# Fitting an antibody to a phage head-tail connector protein

The surface this antibody covers is mostly helical, with charged side chains, some hydrophobic ones and a short glycine-containing loop. It belongs to a phage gp6-like head-tail connector protein from unclassified Muribaculaceae.

Target sequence: MTDLERLRQQCRIDFEDPATDSLLLSLQRQGEAFVLSRVNRTREELVEIGGGEWPEDLRLAVLVFVADHYANPEGRERPNLTLEYLVRPYQRLTV

Starting antibody Fv, heavy and light variable domains: VH: QVQLVQSGAEVRKPGASTKVSCKASGYTFTNYDMHWVRQAPGQGLEWMGIILPKDGSTTYAQKLQGRVTMTRDTSTSTVYMELSSLRSEDTAVYYCARASPLQVFTSDPLDYWGQGTLVTVSS VL: QSVLTQPSSVSGTPGQRVTISCSGSSSNIGAHDVNWYQQLPGTAPKLLIYGDDERHSGVPDRFSGSKSGTSASLAISGLQSEDEADYYCAAQDDSLNAYVFGGGTKLTVL

Computed backbone of the complex, before any changes:
């Protein structure tokens, strides 16, 4: 399953369209940036914690981020509680 | 620090085989896949294949199917690439390169490379 | 023939900004991240950019990457003589089930 197929499946998209695919890949990058900022860890640290890939919960957090922002392009009034739950165990707080 | 140290240069005759080694250090060997990439003199980079050190599974470039074999020894953190039925166009520098899963759903970049092994095929 | 198409050479003068293009298809750049590699003369390649636009550790911020559709670009601002090298784009290709490289671009700093 390609990255785009996985992103489409998460967003319940049953068609292929270049503009939609570009949006999904952009949201994926935003989701990764969100997770990295919340956990305050490097990509290399996450690979070691996950044993050769990002930890499963953080990979899911990126998918949840993409689906949430695809469905809610103007943003949410309240935080996505699933995202908060998935990232919290991996947070390293500074000072 | 991550290091990939390859075996020394080789000269082979057409029809022979060559086996190049790549010893990894400075990281958890089974966490990262290993690619082999070659470069003929004055030419670009050519992907040869990938080996997954965790289970030894491989995928080879279609052009090289039947002539290339990649193996690993987890006890020595070493990968091997063997190319058989050598021809003059197989003269190249052969590189091992580590793939790192720095992103979630993407192909892994080759973040560290070995120094290269020149294999010369001449009569 | 390379699956990913790059210009064979690009040149610039110190301090200028240059770009190197990489053209692919929906089976590679359109579906997967583009990585960029630098190869100095007589040395192994090294990773510059991954994930279309992320700099690898230790890469100066004058190197940047971008992607639009099935095309990608590496930009080098503030060009320096040590930037003279060969540059390769690369991506996974789903139809070939392979990692594919562009043909390489020789950057000359005049």
């Amino acid at each position: 399953m390609t990255d785009l197929e996985r992103l489409r499946q998460q967003c319940r998209i049953d068609f292929e369209d270049p503009a939609t695919d570009s949006l999904l890949l952009s949201l994926q990058r935003q989701g990764e940036a969100f997770v990295l900022s919340r956990v305050n860890r490097t990509r290399e640290e996450l690979v070691e914690i996950g044993g050769g890939e990002w930890p499963e919960d953080l990979r899911l957090a990126v998918l949840v981020f993409v689906a949430d922002h695809y469905a809610n392009p103007e943003g949410r009034e309240r935080p996505n509680l699933t995202l908060e739950y998935l990232v919290r165990p991996y947070q390293r707080l500074t000072v | 620090q991550v290091q990939l140290v390859q075996s020394g240069a080789e000269v082979r005759k057409p029809g022979a085989s060559t086996k190049v080694s790549c010893k990894a250090s400075g990281y958890t060997f089974t966490n990262y896949d290993m690619h082999w990439v070659r470069q003929a003199p004055g030419q670009g980079l050519e992907w040869m294949g990938i080996i997954l050190p965790k289970d030894g599974s491989t995928t080879y470039a279609q052009k090289l199917q039947g002539r290339v074999t990649m193996t690993r020894d987890t006890s020595t953190s070493t990968v091997y690439m063997e190319l058989s039925s050598l021809r003059s166009e197989d003269t190249a520098v052969y590189y091992c390169a580590r793939a790192s899963p720095l992103q979630v759903f993407t192909s892994d970049p080759l973040d560290y490379w070995g120094q290269g092994t020149l294999v010369t095929v001449s009569s | 023939q390379s699956v990913l198409t790059q210009p064979s050479s690009v040149s610039g003068t110190p301090g200028q900004r240059v770009t190197i293009s990489c053209s692919g298809s929906s089976s590679n750049i359109g579906a997967h991240d583009v990585n960029w590699y630098q190869q100095l003369p007589g040395t192994a390649p090294k990773l510059l950019i991954y994930g279309d636009d992320e700099r690898h550790s230790g890469v100066p911020d004058r190197f940047s990457g971008s992607k639009s559709g099935t095309s990608a670009s590496l930009a080098i601002s503030g060009l320096q003589s040590e930037d003279e090298a060969d540059y390769y784009c690369a991506a996974q290709d789903d139809s070939l089930n392979a990692y594919v490289f562009g043909g390489g671009t020789k950057l000359t700093v005049l």

All structures and outcomes here come from computation rather than measurement. Numbering runs sequentially along each chain, not by an antibody scheme. Binder residues are marked heavy or light, and each trial is compared with the parent sequence, the best design up to that point.

## Light Asp52→Asn

Light Asp52, in CDR-L2, lies against target Arg29 and forms a salt bridge with it. Is a swap to asparagine neutral as far as predicted binding goes?

Yes, it is neutral, and the parent sequence stays. The uncharged amide only grazes the arginine, which suggests that this salt bridge contributes little.

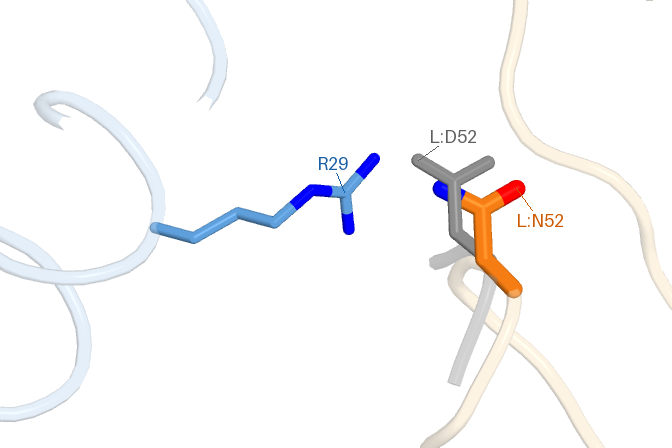
Light Asp52→Asn beside target Arg29, with the old side chain gray, the new one orange and target residues blue. These views use one predicted model apiece and draw its polar contacts as dashes; the text follows the consensus of the predictions, so the two can differ.

## Heavy Asn31→Ser

Heavy Asn31, in CDR-H1, rests on target Gly51 and Gly52. Say we put serine there: gain, loss or no real change in modelled binding?

A loss, so the swap is dropped. The variant has no reliable placement on the target, but serine may be too short to cover the glycine loop.

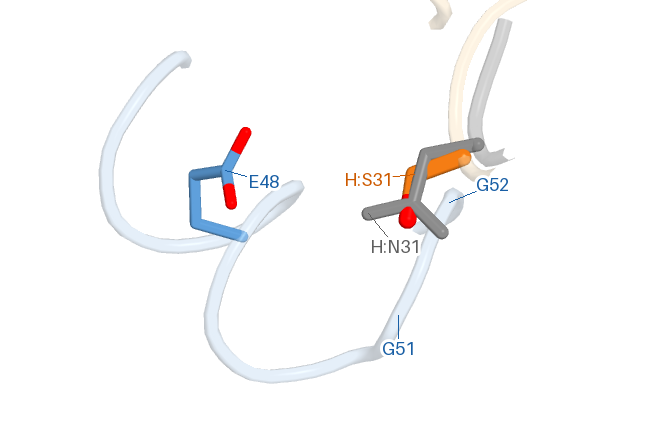
Heavy Asn31→Ser with target Glu48, Gly51 and Gly52.

## Heavy Thr106→His

Heavy Thr106, in CDR-H3, makes a backbone hydrogen bond to target Asp3. Is the histidine variant predicted to bind worse than the parent sequence?

No, it is about equivalent, and threonine stays. A backbone bond could survive a change of side chain, though the model is too uncertain to show whether it does.

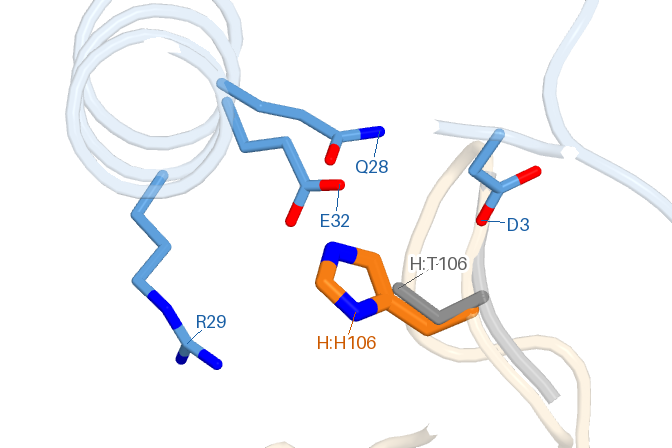
Heavy Thr106→His with target Asp3, Gln28, Arg29 and Glu32.

## Heavy Phe105→Arg + light His32→Ser

Heavy Phe105, in CDR-H3, nestles among target Asp3, Arg6, Gln28, Arg59, Val62 and Leu63. Light His32, in CDR-L1, has no lasting contact. Would this double swap be preferred over the parent sequence?

No, the parent sequence is predicted to bind better and is retained. No dependable pose emerges. Arginine plausibly suits neither the hydrophobic nor the positive neighbours, but this trial cannot separate the swaps.

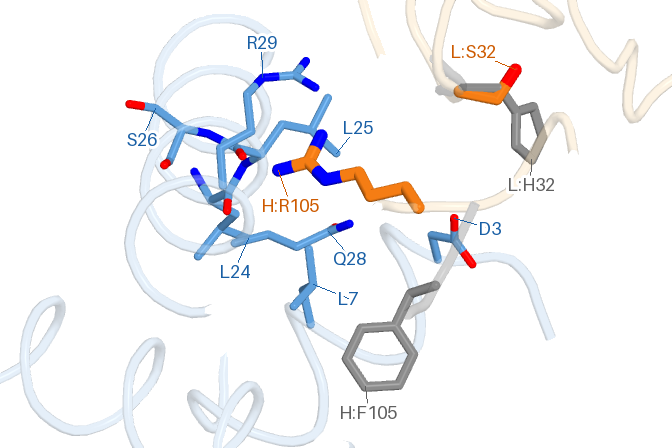
Heavy Phe105→Arg + light His32→Ser, laid onto the parent's pose, with target residues including Asp3, Leu25, Gln28 and Arg29.

## Heavy Asn31→Ala + heavy Thr106→Ser

Heavy Asn31 covers the target's glycine pair, while heavy Thr106 has its backbone bond to target Asp3. Up, down or flat: where does predicted binding go when both shrink?

Down, and neither swap is kept. The new contacts are unresolved. The result echoes serine at heavy position 31, although the second swap may contribute.

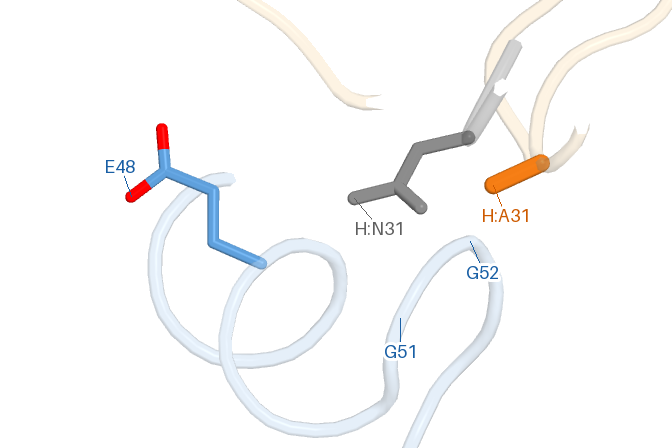
Heavy Asn31→Ala with target Glu48, Gly51 and Gly52.

## Heavy Phe105→Val

Heavy Phe105 reaches from target Asp3 and Arg6 across to Val62 and Leu63. Is computed binding lower or higher with valine in its place?

Lower, so phenylalanine remains. The variant cannot be positioned with confidence. Since valine is also hydrophobic, the site probably needs the ring's size or flat shape as well.

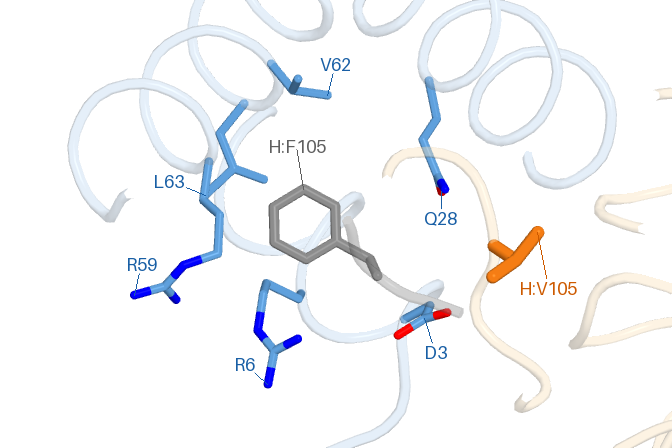
Heavy Phe105→Val, laid onto the parent's pose, with target Asp3, Arg6, Gln28, Arg59, Val62 and Leu63.

## Heavy Pro101→Leu + heavy Thr106→Met

Within CDR-H3, heavy Pro101 leans on target Val47 and Glu53, and heavy Thr106 bonds to target Asp3. Is this pair of swaps neutral for predicted binding?

No, it is detrimental and is set aside. There is no trustworthy structure to explain why. Losing proline might loosen the loop, but methionine could share the blame.

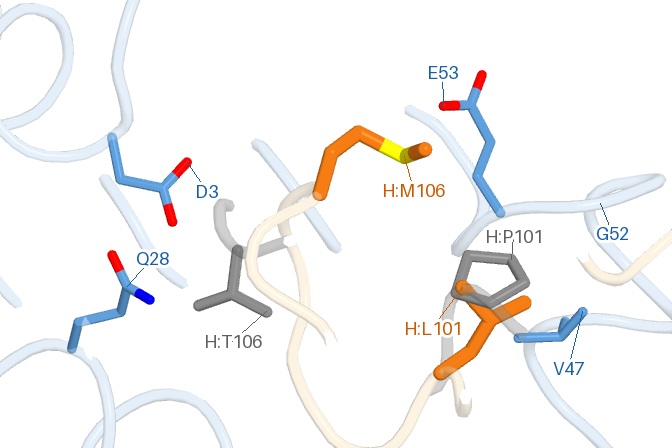
Heavy Pro101→Leu + heavy Thr106→Met with target Asp3, Gln28, Val47, Gly52 and Glu53.

## Heavy Gln103→Ile + light Asn97→Asp

Heavy Gln103, in CDR-H3, touches and hydrogen-bonds to target Glu32. Light Asn97, in CDR-L3, has no consistent partner. Say we make both swaps: gain, loss or no real change?

A large predicted gain, and this becomes the parent sequence. Heavy Ile103 settles against target Arg29, while light Asp97 still makes no regular contact. Heavy Val104 adds a backbone hydrogen bond to target Gln28, light Glu54 forms a salt bridge with target Arg29, and light Asp94 meets target Thr2.

In exchange, heavy Val104 leaves target Val62, light Tyr50 loses its hydrogen bond to target Arg43, and light Asp52 loses its salt bridge. Isoleucine may suit the hydrocarbon stem of target Arg29, but neither swap is tested alone, so the credit belongs to the pair.

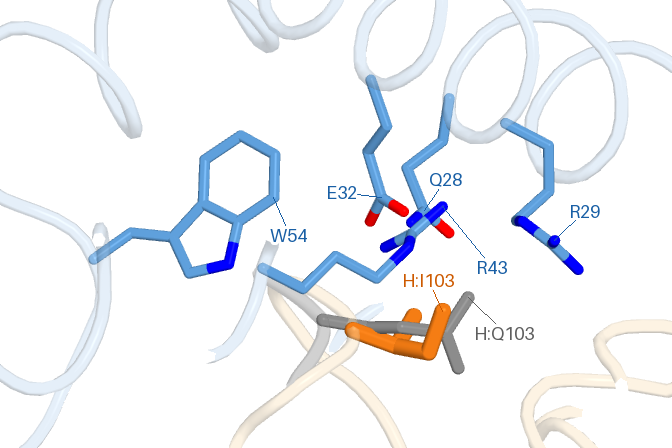
Heavy Gln103→Ile with target Gln28, Arg29, Glu32, Arg43 and Trp54.

## Heavy Pro53→Lys

Heavy Pro53, in CDR-H2, makes no sustained contact with the target. Is the lysine variant expected to bind worse than the parent sequence?

No, it is much the same, and proline stays. Lysine hydrogen-bonds to the backbone of target Gly52 and forms a salt bridge with target Glu53. The cost of ordering a flexible side chain and displacing its water may cancel these gains.

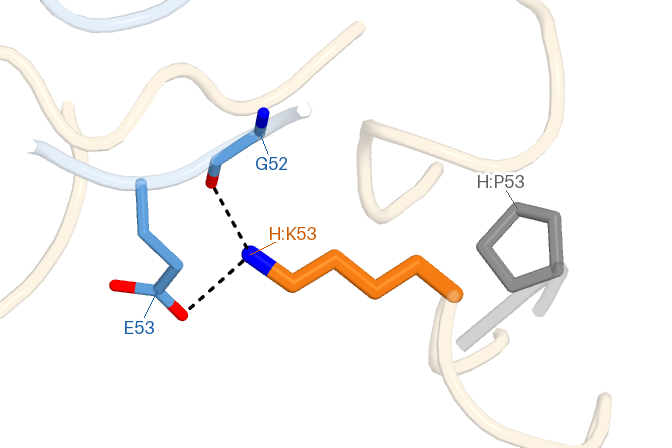
Heavy Pro53→Lys with target Gly52 and Glu53.

## Light Asp52→Pro

Light Asp52 now only brushes target Arg29. Would proline be preferred here for engaging the target?

No, the parent sequence has better predicted binding and stands. Proline brushes the same arginine, so contacts do not explain the loss. Its constrained backbone may fit CDR-L2 poorly.

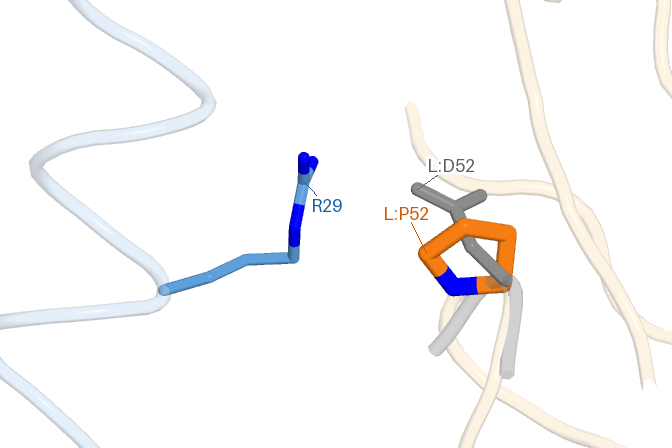
Light Asp52→Pro beside target Arg29.

## Light Asp33→Phe

In the current parent sequence, light Asp33 of CDR-L1 forms a salt bridge with target Arg29. Up, down or flat: how does phenylalanine affect modelled binding?

Up, and the swap is carried forward. The ring lies across target Leu25, Gln28 and Arg29. Heavy Ile103 also gains packing against target Glu32, and heavy Thr106 against target Asp3. Covering this helix face seems to be worth more than the charge pair it replaces.

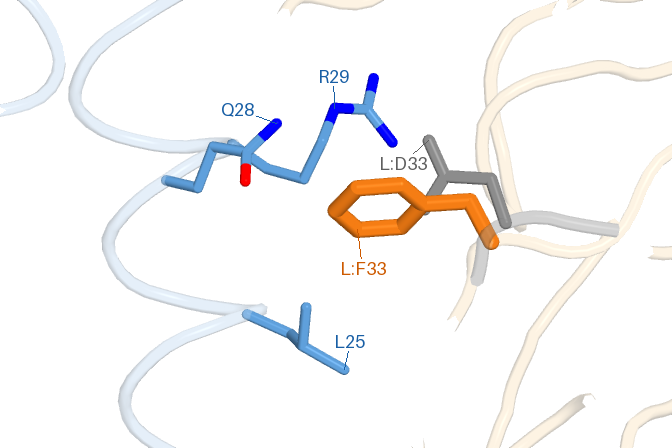
Light Asp33→Phe with target Leu25, Gln28 and Arg29.

## Heavy Tyr32→Lys + light Phe33→Ile

Heavy Tyr32, in CDR-H1, sits on target Val47 and Glu48 and hydrogen-bonds to the latter. Light Phe33 covers target Leu25, Gln28 and Arg29. Is predicted binding lower or higher after both rings are replaced?

Much lower, so both rings stay. Lysine only skims target Glu44 and Val47, and isoleucine finds no stable contact. Heavy Ile103 and Thr106 lose their packing too. The rings probably supply coverage that these replacements cannot, though each swap's share is unknown.

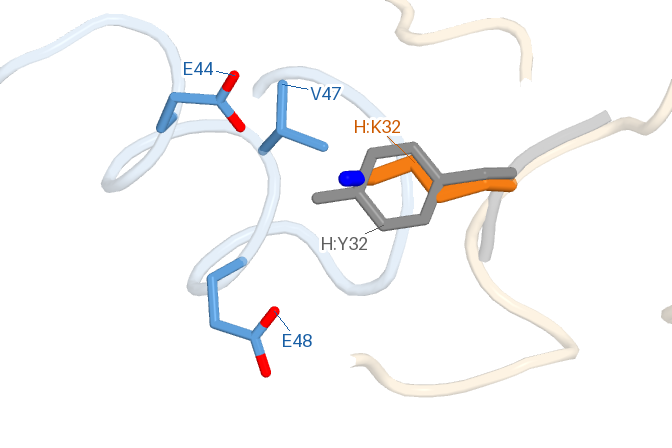
Heavy Tyr32→Lys with target Glu44, Val47 and Glu48.

## Heavy Ile103→Trp + heavy Val104→Lys

Heavy Ile103 contacts target Arg29 and Glu32. Heavy Val104 tucks against target Glu32, Trp54 and Arg59, with backbone hydrogen bonds to target Gln28 and Glu32. Is enlarging both a neutral change?

No, it is predicted to be severely detrimental and is discarded. No convincing bound arrangement appears. Crowding, or a positive charge near target Arg59, could be responsible, but the two swaps cannot be disentangled.

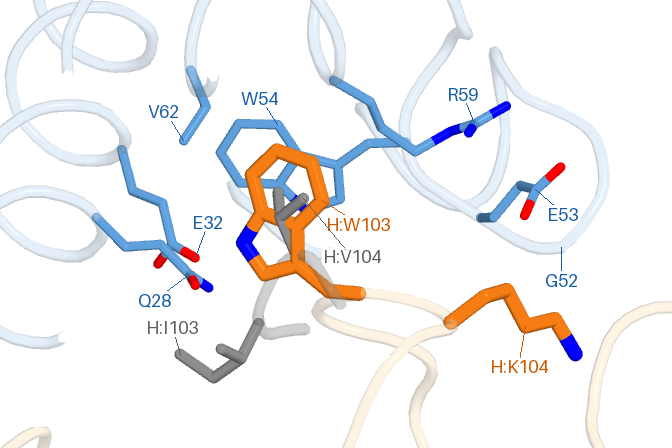
Heavy Ile103→Trp + heavy Val104→Lys, laid onto the parent's pose, with target residues including Gln28, Glu32, Trp54 and Arg59.

## Heavy Thr106→Phe + light Asp52→Arg

Heavy Thr106 touches target Asp3 and makes a backbone bond to it, while light Asp52 just reaches target Arg29. Say we engineer in both swaps: gain, loss or no real change?

A large predicted loss, leaving the parent sequence in place. Phenylalanine keeps the backbone bond and contacts target Asp3, Leu7, Leu25 and Gln28, while arginine meets target Ser26 and Arg29.

However, the antibody shifts, and target Arg29 loses its packing with heavy Ile103, its backbone hydrogen bond with light Gly51 and its salt bridge with light Asp53. Added bulk, charge repulsion or both may displace interactions worth more than the new ones.

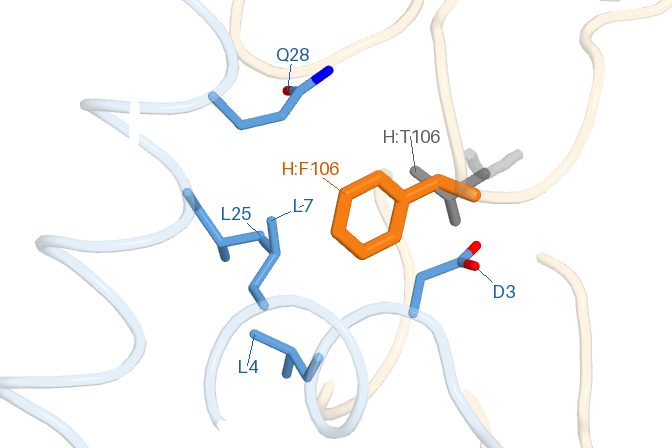
Heavy Thr106→Phe with target Asp3, Leu4, Leu7, Leu25 and Gln28.

## Heavy Asn31→Tyr

Heavy Asn31 still rests on target Gly51 and Gly52. Is the tyrosine variant predicted to bind worse than the parent sequence?

No, it is better, and it is adopted. Tyrosine covers both glycines and extends to target Glu48, although heavy Thr106 loses its packing against target Asp3. Glycines leave the backbone accessible to a flat ring, so broader coverage could explain why tyrosine helps while the serine and alanine variants fall behind.

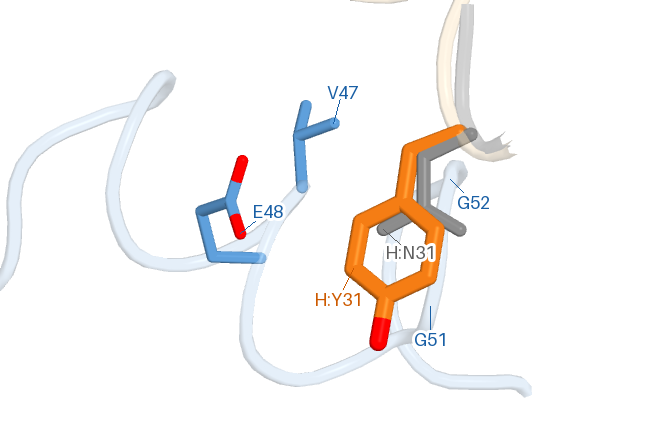
Heavy Asn31→Tyr with target Glu48, Gly51 and Gly52.

## Heavy Asn31→Tyr + heavy Gln103→Ile + light Asp33→Phe + light Asn97→Asp

The best design overall carries these four swaps. Its predicted binding is far better than that of the starting antibody, and its interface is modelled with confidence.

Final sequence: VH: QVQLVQSGAEVRKPGASTKVSCKASGYTFTYYDMHWVRQAPGQGLEWMGIILPKDGSTTYAQKLQGRVTMTRDTSTSTVYMELSSLRSEDTAVYYCARASPLIVFTSDPLDYWGQGTLVTVSS VL: QSVLTQPSSVSGTPGQRVTISCSGSSSNIGAHFVNWYQQLPGTAPKLLIYGDDERHSGVPDRFSGSKSGTSASLAISGLQSEDEADYYCAAQDDSLDAYVFGGGTKLTVL

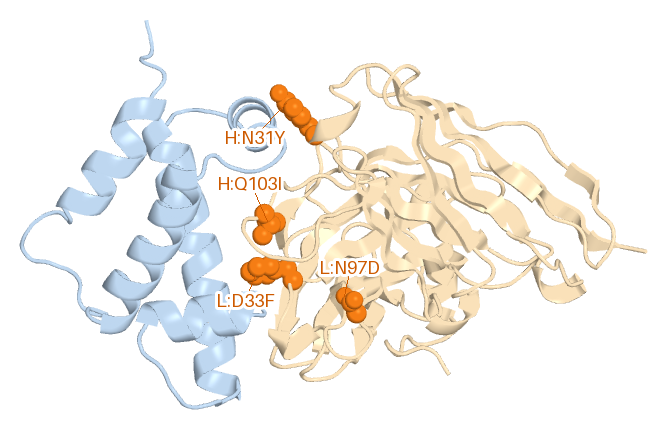
The whole final complex, with the target pale blue, the binder pale orange and side chains that differ from the start as orange spheres.

## What does this target want from a binder?

The predictions favor a hydrophobic CDR-H3 held by backbone hydrogen bonds: heavy Leu102 to target Arg43 and Trp54, heavy Val104 to target Gln28 and Glu32, and heavy Thr106 to target Asp3. The preferred loop has proline at heavy 101, compact branched side chains at heavy 103 and 104, and phenylalanine at heavy 105, against target Arg59 and Leu63.

Around that core, they favor aromatic rings, with heavy Tyr31 and Tyr32 over target Val47, Glu48 and the glycine loop, and light Phe33 beside target Leu25. Target Arg29 appears best served by a mixture of nonpolar packing from heavy Ile103 and light Phe33, a backbone bond with light Gly51, and negative charge from light Asp53 and Glu54.

The predictions argue against small side chains at heavy 31, removing the ring at heavy 105 and proline at light 52. On the evidence of paired swaps, they also disfavor giving up the rings at heavy 32 and light 33, adding bulk and charge at heavy 103 and 104, and combining phenylalanine at heavy 106 with arginine at light 52. An extra salt bridge need not improve predicted binding, and added packing appears to help when it preserves the contacts around target Arg29.